The target is the type I-E CRISPR-associated protein Cse2/CasB: MGITKSSLEKNPESCQALLTWWRDLDNNRGDRADLRRCHNTVEVVFNPAYHKLWLSLNKLGFGNRDSVALIAGVLVHVKNNQSGESFAAQMASVKDGSNAQVSGLRFKRLLKIKDKEKLFSSIVRIVKLMNGNVNVCNLANSLYWWNDITRKEWAYSYYEKAPGTKS

The starting binder is a nanobody, numbered sequentially along its chain: QVQLQESGGGLVQAGGSLRLSCAASGSIFSVFSTDWDRQAPGKQRELVATIFWIGIKDYADSVKGRFTISRDNAKNTVYLQMNSLKPEDTAVYYCNAEIEVSILKLTDYWGQGTQVTVSS

Here is the predicted structure of the unmutated complex.
Amino acid sequence: MGITKSSLEKNPESCQALLTWWRDLDNNRGDRADLRRCHNTVEVVFNPAYHKLWLSLNKLGFGNRDSVALIAGVLVHVKNNQSGESFAAQMASVKDGSNAQVSGLRFKRLLKIKDKEKLFSSIVRIVKLMNGNVNVCNLANSLYWWNDITRKEWAYSYYEKAPGTKS
Amino acid sequence: QVQLQESGGGLVQAGGSLRLSCAASGSIFSVFSTDWDRQAPGKQRELVATIFWIGIKDYADSVKGRFTISRDNAKNTVYLQMNSLKPEDTAVYYCNAEIEVSILKLTDYWGQGTQVTVSS
């Protein structure tokens, strides 16, 4: 057995802490606006909202600063939490008739990104393309643990759902 | 060590066809995906076609209906059939495979590239 990693999503305390933080952004519109203007994690770490999130997650065992900065910088663009499907499955969901919200080729380009800094801008664009309607805790967990396991799981989830995969 | 070898490039008249091959050799646990990218002089590399382990395929809009990606698992070879070729398809074509070399470890491998030139 390999080392078992904690799930930010499946741990009810960490998912609830994250949702509470994300909802509270509406109560601090200055910090939210500044966070939305960030282009990279370096800019994110200067925002007080990042520090609040990091403190909450760190005490629950999720203390990687770069991962939490990525989460904060992405989640500020989320408008609605839609649980029930993984973020990867949501990208494959049909929005306008016959095509997935995120095309298979765009999804493949996203999967090839291994550097979290390059991932930042790409995920923000995807969240906006989905009109901010994403599974908050699932996305956050995927960003925290952005590795080959996560990328393989995303591929299975996306292609199981995608319209172009129906035989 | 895994090695990718492209073949099938060359010079062809507009409207013609070529078939590119990407043969994988070496110690392979499984092939997660194989892509064909192309790069024209002075342009950024463009993802043209992809095929995943489970057989799912996708294409760039510029080549849909003209290009077909396929796989022969017995030969560990991926093909790109290019029909109705246009001068704008002129580029170096690269195969890129993401291969599971040990359990849960994916590594990118690139071929050296093969030139496709489409004359008018």
């Amino acid at each position: 057995m390999g080392i078992t990693k904690s799930s930010l999503e499946k741990n009810p305390e960490s998912c609830q802490a994250l949702l509470t933080w994300w909802r509270d952004l509406d109560n601090n519109r200055g910090d939210r606006a500044d966070l939305r203007r960030c282009h990279n994690t370096v800019e994110v770490v200067f925002n007080p909202a990042y520090h609040k999130l990091w403190l909450s997650l760190n005490k629950l065992g999720f203390g990687n600063r770069d991962s939490v900065a990525l989460i904060a910088g992405v989640l500020v663009h989320v408008k609605n939490n839609q649980s029930g499907e993984s973020f990867a499955a949501q990208m494959a969901s049909v929005k306008d008739g016959s095509n997935a919200q995120v095309s298979g080729l765009r999804f493949k380009r996203l999967l090839k990104i291994k550097d979290k800094e390059k991932l930042f801008s790409s995920i923000v664009r995807i969240v906006k393309l989905m009109n901010g309607n994403v599974n908050v805790c699932n996305l956050a967990n995927s960003l925290y643990w952005w590795n080959d396991i996560t990328r393989k799981e995303w591929a299975y989830s996306y292609y199981e759902k995608a319209p172009g995969t129906k035989s | 060590q895994v090695q990718l070898q492209e073949s099938g490039g060359g010079l062809v008249q507009a409207g013609g066809s070529l078939r590119l091959s990407c043969a994988a050799s070496g110690s392979i646990f499984s092939v997660f995906s194989t892509d064909w990218d192309r790069q024209a002089p002075g342009k950024q590399r463009e993802l043209v076609a992809t095929i995943f382990w489970i057989g799912i395929k996708d294409y760039a809009d510029s080549v849909k209906g003209r290009f077909t990606i396929s796989r022969d698992n017995a030969k560990n070879t991926v093909y790109l059939q290019m029909n109705s070729l246009k001068p704008e398809d002129t580029a170096v074509y690269y195969c890129n495979a993401e291969i599971e070399v040990s359990i849960l470890k994916l590594t990118d491998y690139w071929g050296q590239g093969t030139q496709v030139t489409v004359s008018s």

Every structure and outcome described here is a model's prediction, unverified by measurement.

The first mutant is N96L+E100Q, in the binder's CDR3. The model cannot place the starting design on the target with confidence, so neither old residue has a known partner. As a result of the pair, predicted affinity is lost. The mutant's placement is also uncertain, so contacts offer no explanation and the blame cannot be divided. The starting design remains the incumbent, the best design so far.

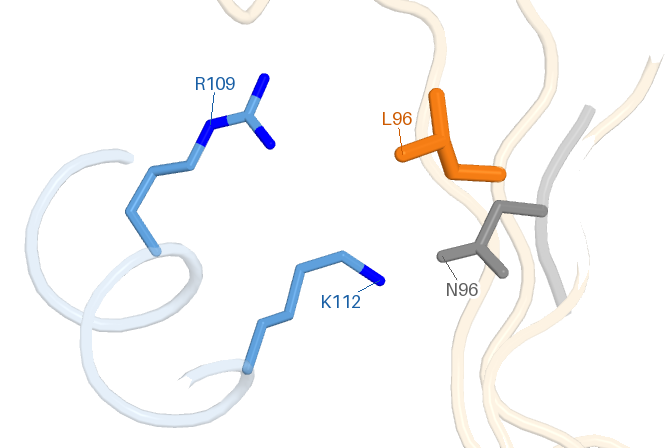
N96L near target R109 and K112, with the old side chain in gray, the new one in orange and target residues in blue. Throughout, dashed lines are the polar contacts of just the one model drawn; the discussion ignores those that don't recur across predictions.

D35E lengthens an acidic side chain in CDR1, again at a position with no established contacts. When it is applied, binding should weaken. There is still no reliable pose to show why, although the unchanged charge suggests that side-chain length matters. D35 stays.

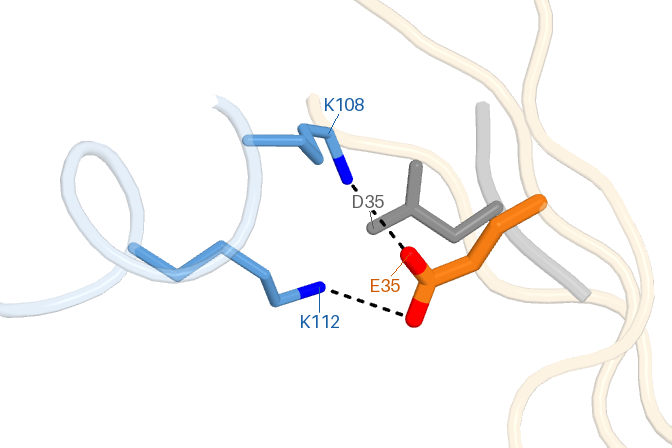
D35E with target K108 and K112.

L104T replaces a CDR3 leucine, whose partners are likewise unknown, with a smaller, polar residue. According to the prediction, it makes the binder better at holding the target. A credible pose now emerges, with binder T104 resting against target I149. Threonine may suit a partly exposed spot, offering a methyl group to the isoleucine and a hydroxyl to water. This mutant becomes the incumbent.

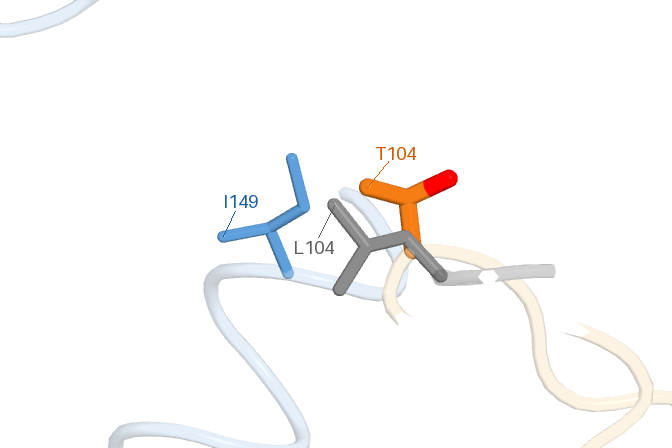
L104T with target I149.

Next comes F32W+I56V. In CDR1, F32 lies against target K152 and A155, while in CDR2, I56 meets target Y159 and T165. Provided both substitutions are present, the modelled hold tightens. V56 keeps the same partners, W32 retains K152 but not A155, and binder D58 loses a hydrogen bond to the backbone of target G104. These contacts do not explain the gain, and neither substitution can claim it alone. Both are carried forward.

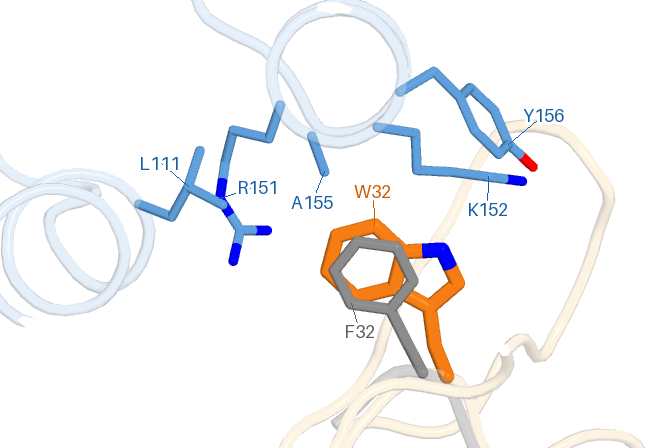
F32W with target L111, R151, K152, A155 and Y156.

E100G removes the CDR3 side chain that forms a salt bridge with target K152. As a result, a great deal of predicted affinity is lost, and the binder no longer has a dependable placement. Glycine cannot pair with the lysine and also makes the loop more flexible, so the cost may be partly electrostatic and partly conformational. The incumbent keeps E100.

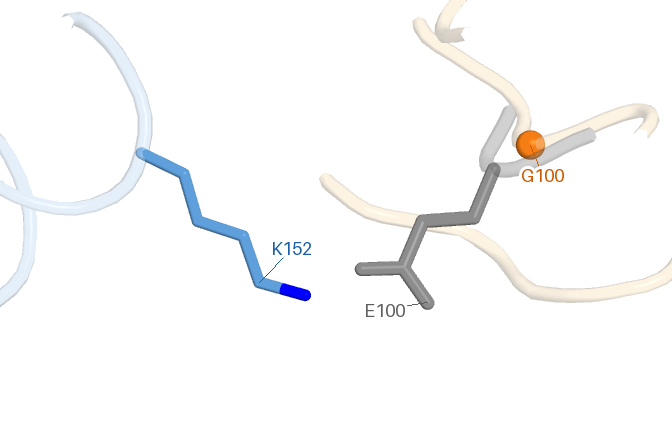
E100G with target K152.

L106Y alters a CDR3 leucine that nestles against target D148 and K152 and makes a backbone hydrogen bond to D148. When it is applied, binding should weaken sharply. The model cannot settle on a pose. A backbone bond does not directly require any particular side chain, but a bulky ring could displace the loop and pull that bond out of line. L106 is retained.

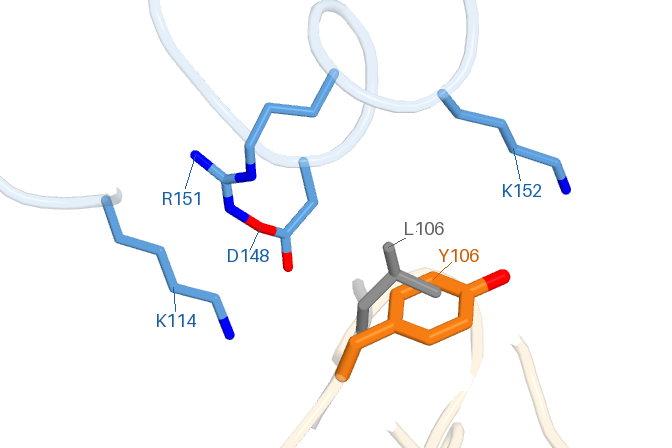
L106Y with target K114, D148, R151 and K152.

E98D shortens the CDR3 glutamate that forms a salt bridge with target R151. According to the prediction, it makes the binder far worse at holding the target, and the pose becomes uncertain. Aspartate has the same charge with one methylene less, so reach is the likely problem. A substitution that looks conservative can be costly when a charge has to arrive at a particular spot. The incumbent stands.

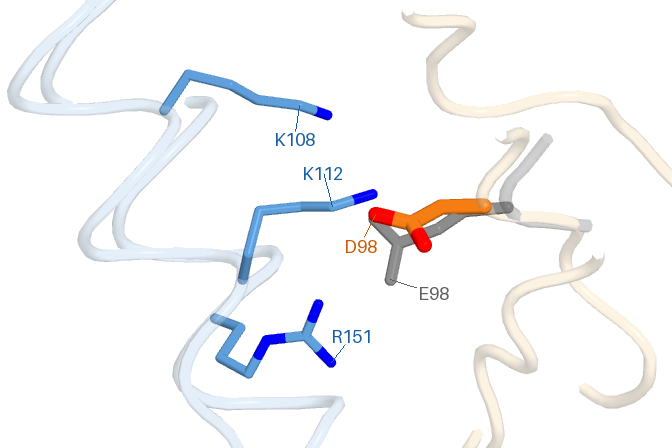
E98D with target K108, K112 and R151.

T50D puts an acid in CDR2, where the threonine sits against target K108. With it present, the predicted hold loosens greatly, and no trustworthy pose remains. An acid beside a lysine looks attractive, but a carboxylate in close quarters must shed water and find good geometry to repay that cost. A small neutral residue probably fits this spot more easily, and T50 stays.

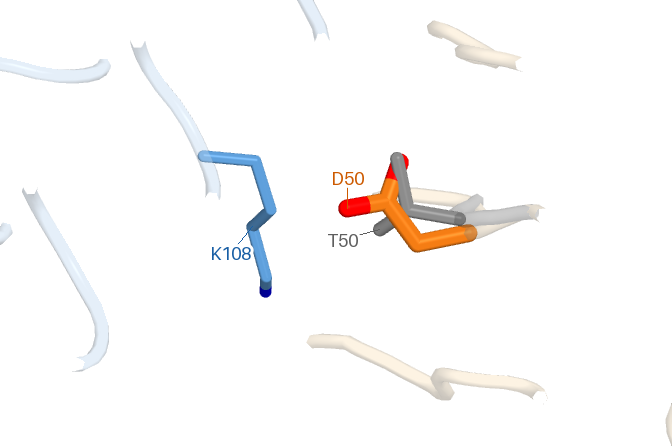
T50D with target K108, the mutant laid onto the earlier design's pose.

E98F returns to the glutamate paired with target R151, this time with an aromatic ring. As a result, predicted affinity falls steeply, and the model loses confidence in the complex. Phenylalanine can stack against arginine, but it cannot form a salt bridge. Read alongside E98D, this suggests that the position needs both the charge and the length of glutamate. The substitution is dropped.

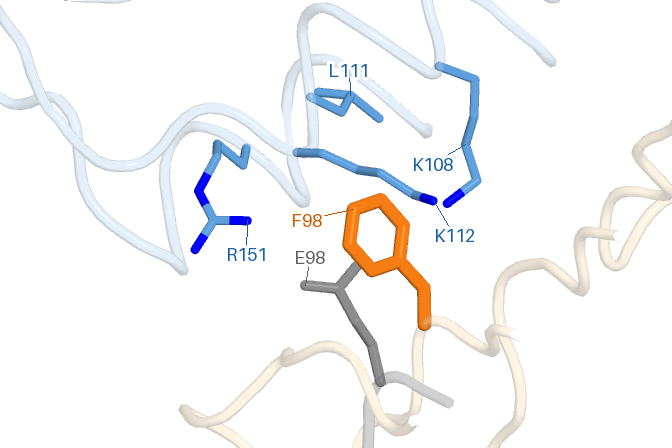
E98F with target K108, L111, K112 and R151.

S33E replaces a CDR1 serine that hydrogen-bonds to target K108. When it is applied, the association should become much weaker. The mutant cannot be placed reliably. Glutamate is probably too large for the space the serine occupies, and it adds charge close in sequence to binder D35. As with T50D, offering this lysine another acid does not help, so S33 is kept.

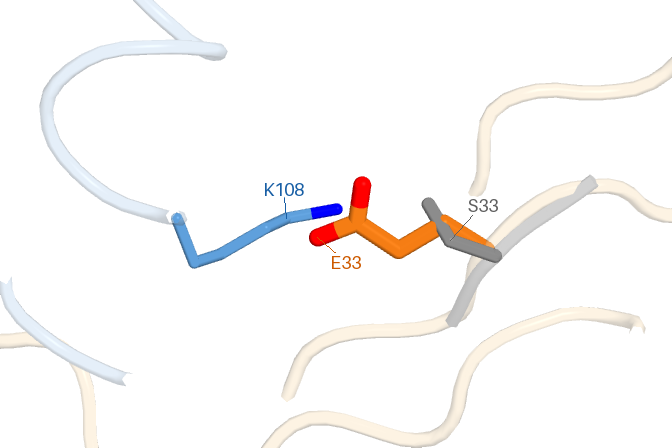
S33E with target K108, the mutant laid onto the earlier design's pose.

L106M revisits the leucine lying against target D148 and K152, with another hydrophobic residue of similar size. According to the prediction, it leaves the binder much worse at holding the target, without a convincing pose. Since tyrosine and methionine both fare badly, neither bulk nor hydrophobicity is the whole story. Leucine's compact, branched shape may be what seats this part of the loop. The incumbent is unchanged.

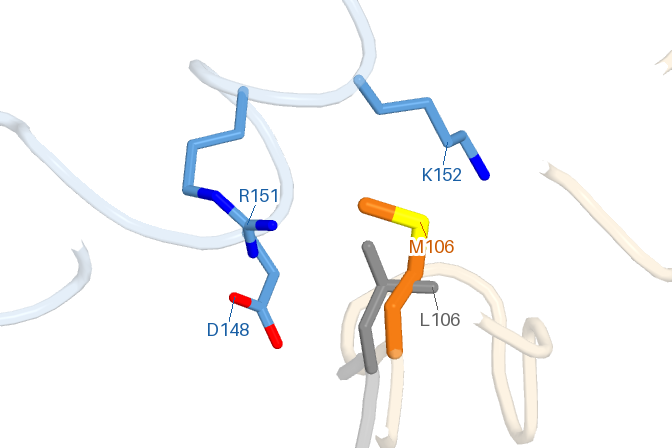
L106M with target D148, R151 and K152.

I54F changes a CDR2 isoleucine that only grazes target Y159. Provided it is present, the hold is expected to tighten. F54 lies against target A155, Y156 and Y159, and the nearby binder F52 gains contact with A155. The larger, flat ring appears to cover a hydrophobic and aromatic patch that isoleucine hardly reaches. This mutant is the new incumbent.

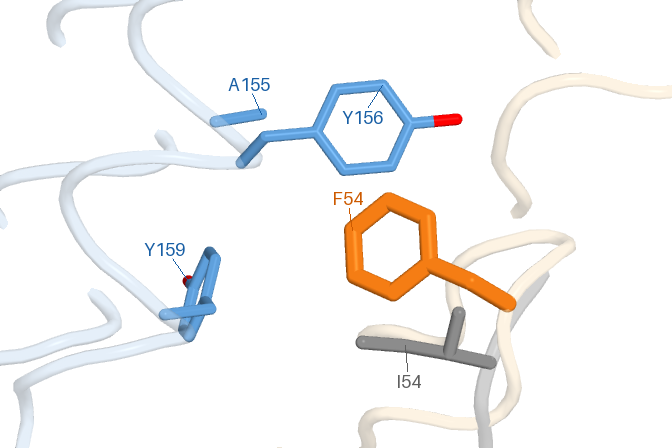
I54F with target A155, Y156 and Y159.

T50E+D58F changes two CDR2 positions. In the incumbent, T50 both touches and hydrogen-bonds to target K108, while D58 rests against target G104 and L105. As a result of the pair, much predicted affinity is lost, along with any clear pose. The earlier T50D result makes the acid at position 50 a suspect, but the large ring at 58 could also crowd the target. Their effects cannot be separated, and neither is kept.

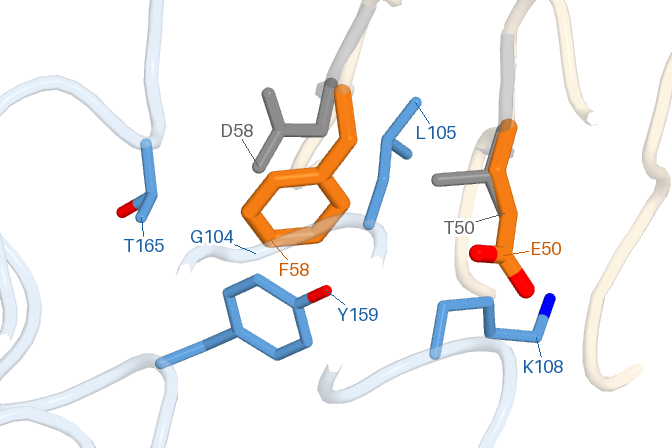
T50E+D58F with target G104, L105, K108, Y159 and T165, the mutant laid onto the earlier design's pose.

I28V trims a CDR1 residue that has no consistent contact with the target. When it is applied, binding should strengthen. V28 makes no consistent contact either, so the interface does not account for the improvement. An indirect effect on the shape of CDR1 is possible, though that is conjecture. V28 joins the incumbent.

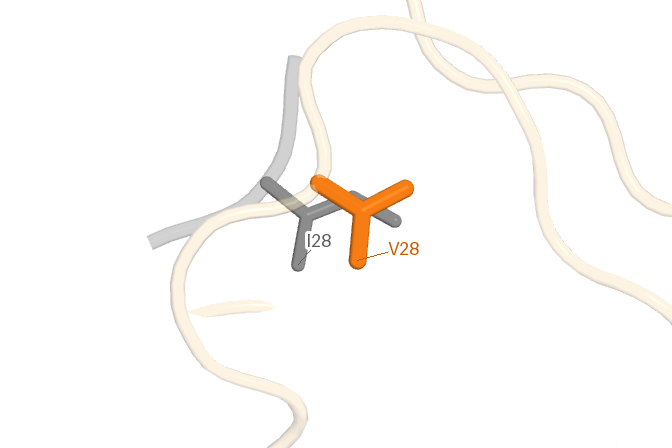
I28V, with no target residue close enough to be drawn.

K105S replaces a CDR3 lysine that just brushes target D148. According to the prediction, it makes the binder neither appreciably better nor worse at holding the target. S105 brushes the same aspartate. Despite their opposite charges, the lysine and D148 apparently gain little from each other, a reminder that proximity does not guarantee a useful salt bridge. The incumbent keeps K105.

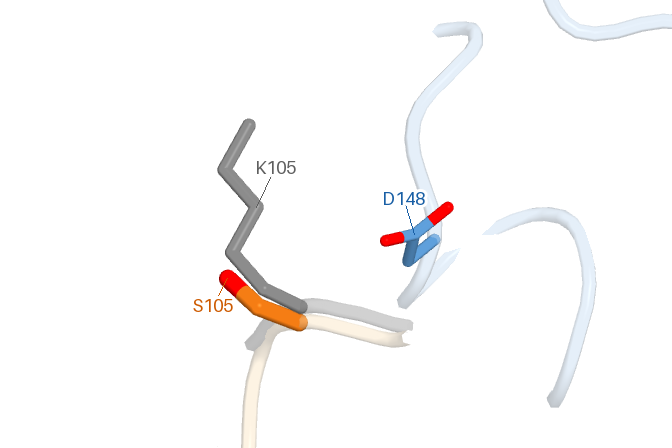
K105S with target D148.

V31I+W53S+E100D+K105S spans all three CDRs. Beforehand, V31 has no lasting target contact, W53 lies against target Y156 and hydrogen-bonds to it, E100 forms its salt bridge with target K152, and K105 skims target D148. Provided all four substitutions are present, the computed hold tightens. I31 stays clear of the target, S53 gives up the contact with Y156, D100 preserves the salt bridge, and S105 still skims D148.

No new contact explains the gain, and although K105S was about neutral alone, the credit cannot be assigned within the group. The mutant does suggest that the W53 contact is dispensable in this setting and that position 100, unlike 98, accepts a shorter acid. All four substitutions pass into the incumbent.

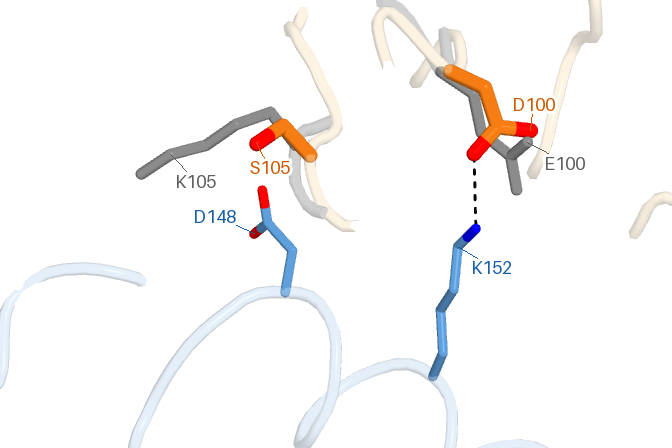
E100D and K105S with target D148 and K152.

F29S+I103P changes a CDR1 phenylalanine with no regular target contact and a CDR3 isoleucine that lightly touches target K152. As a result of the pair, predicted affinity is essentially neither gained nor lost. Neither new residue engages the target consistently. Tolerance of such drastic changes suggests that both positions are peripheral, although opposing effects could cancel. The incumbent stays as it is.

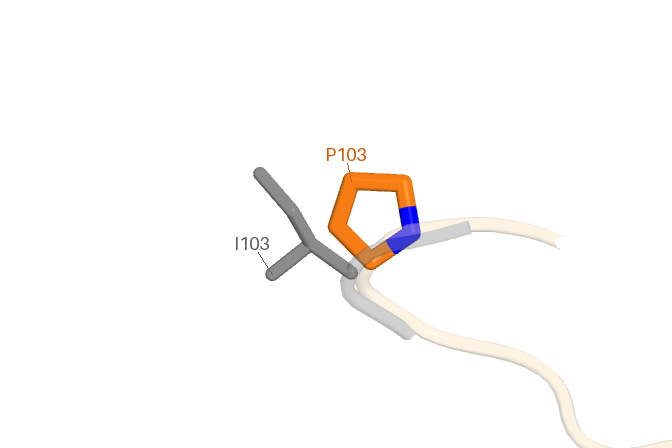
I103P, with no target residue close enough to be drawn.

D100S exchanges the aspartate paired with target K152 for a small neutral residue. When it is applied, binding should weaken. The pose survives, but S100 makes only a glancing contact with the lysine. Losing the salt bridge is the likely cause, in keeping with the setbacks for glycine and for the mutant carrying glutamine here. D100 is retained.

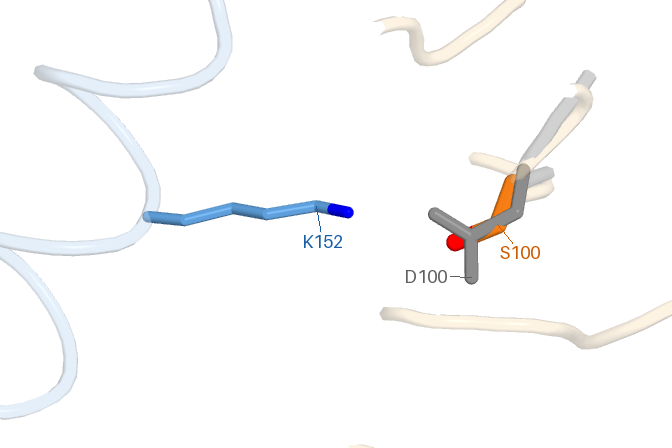
D100S with target K152.

The best design overall carries I28V+V31I+F32W+W53S+I54F+V56 from I56V, together with E100D+L104T+K105S in CDR3. It is predicted to bind far better than the starting design, with a confidently modelled interface.

Its sequence is: QVQLQESGGGLVQAGGSLRLSCAASGSVFSIWSTDWDRQAPGKQRELVATIFSFGVKDYADSVKGRFTISRDNAKNTVYLQMNSLKPEDTAVYYCNAEIDVSITSLTDYWGQGTQVTVSS

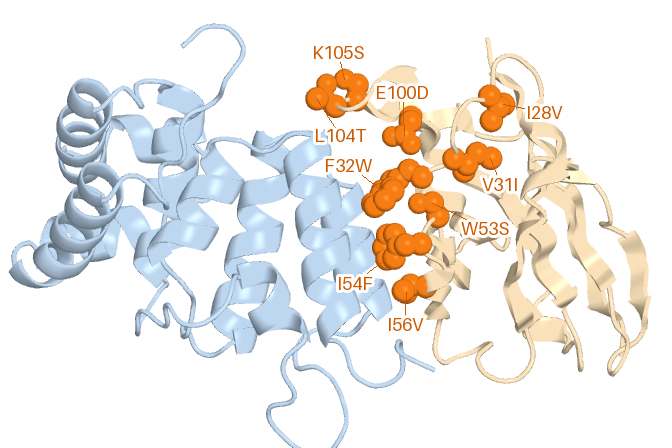
The whole final complex, with the target in pale blue, the binder in pale orange and the side chains that differ from the start as orange spheres.

The predictions favor a binder that meets this target's basic, largely helical face with precisely placed acids. Binder E98 pairs with target R151 and K114, and the long glutamate is preferred. Position 100 needs an acid for target K152, with either aspartate or glutamate able to form the bridge. Binder D35 pairs with target K108 and K112, binder D37 with K112, and binder D108 with K114, though the last two acids were never varied. Around target K108, the predictions also favor the small, neutral hydrogen-bonding side chains of binder S33 and T50.

Beside this charged network, the modelled interface rewards aromatic and hydrophobic cover. Binder F54 meets target Y156 and Y159, with binder V56 also on Y159. Binder F52 spans target K108, L111 and Y159, and binder W32 lies against target K152 and A155. Binder L47 and D58 add contact near target L105. In CDR3, threonine is favored over leucine at 104, beside target I149, while leucine is favored at 106, where its backbone bonds to target D148.

The predictions argue against adding acids at 33 or 50 simply because a lysine is near, removing the charge at 98 or 100, and replacing L106 with tyrosine or methionine. Even apparently conservative changes, such as shortening E98 or lengthening D35, are disfavored. Binder positions 29, 103 and 105 appear to leave the most room for variation.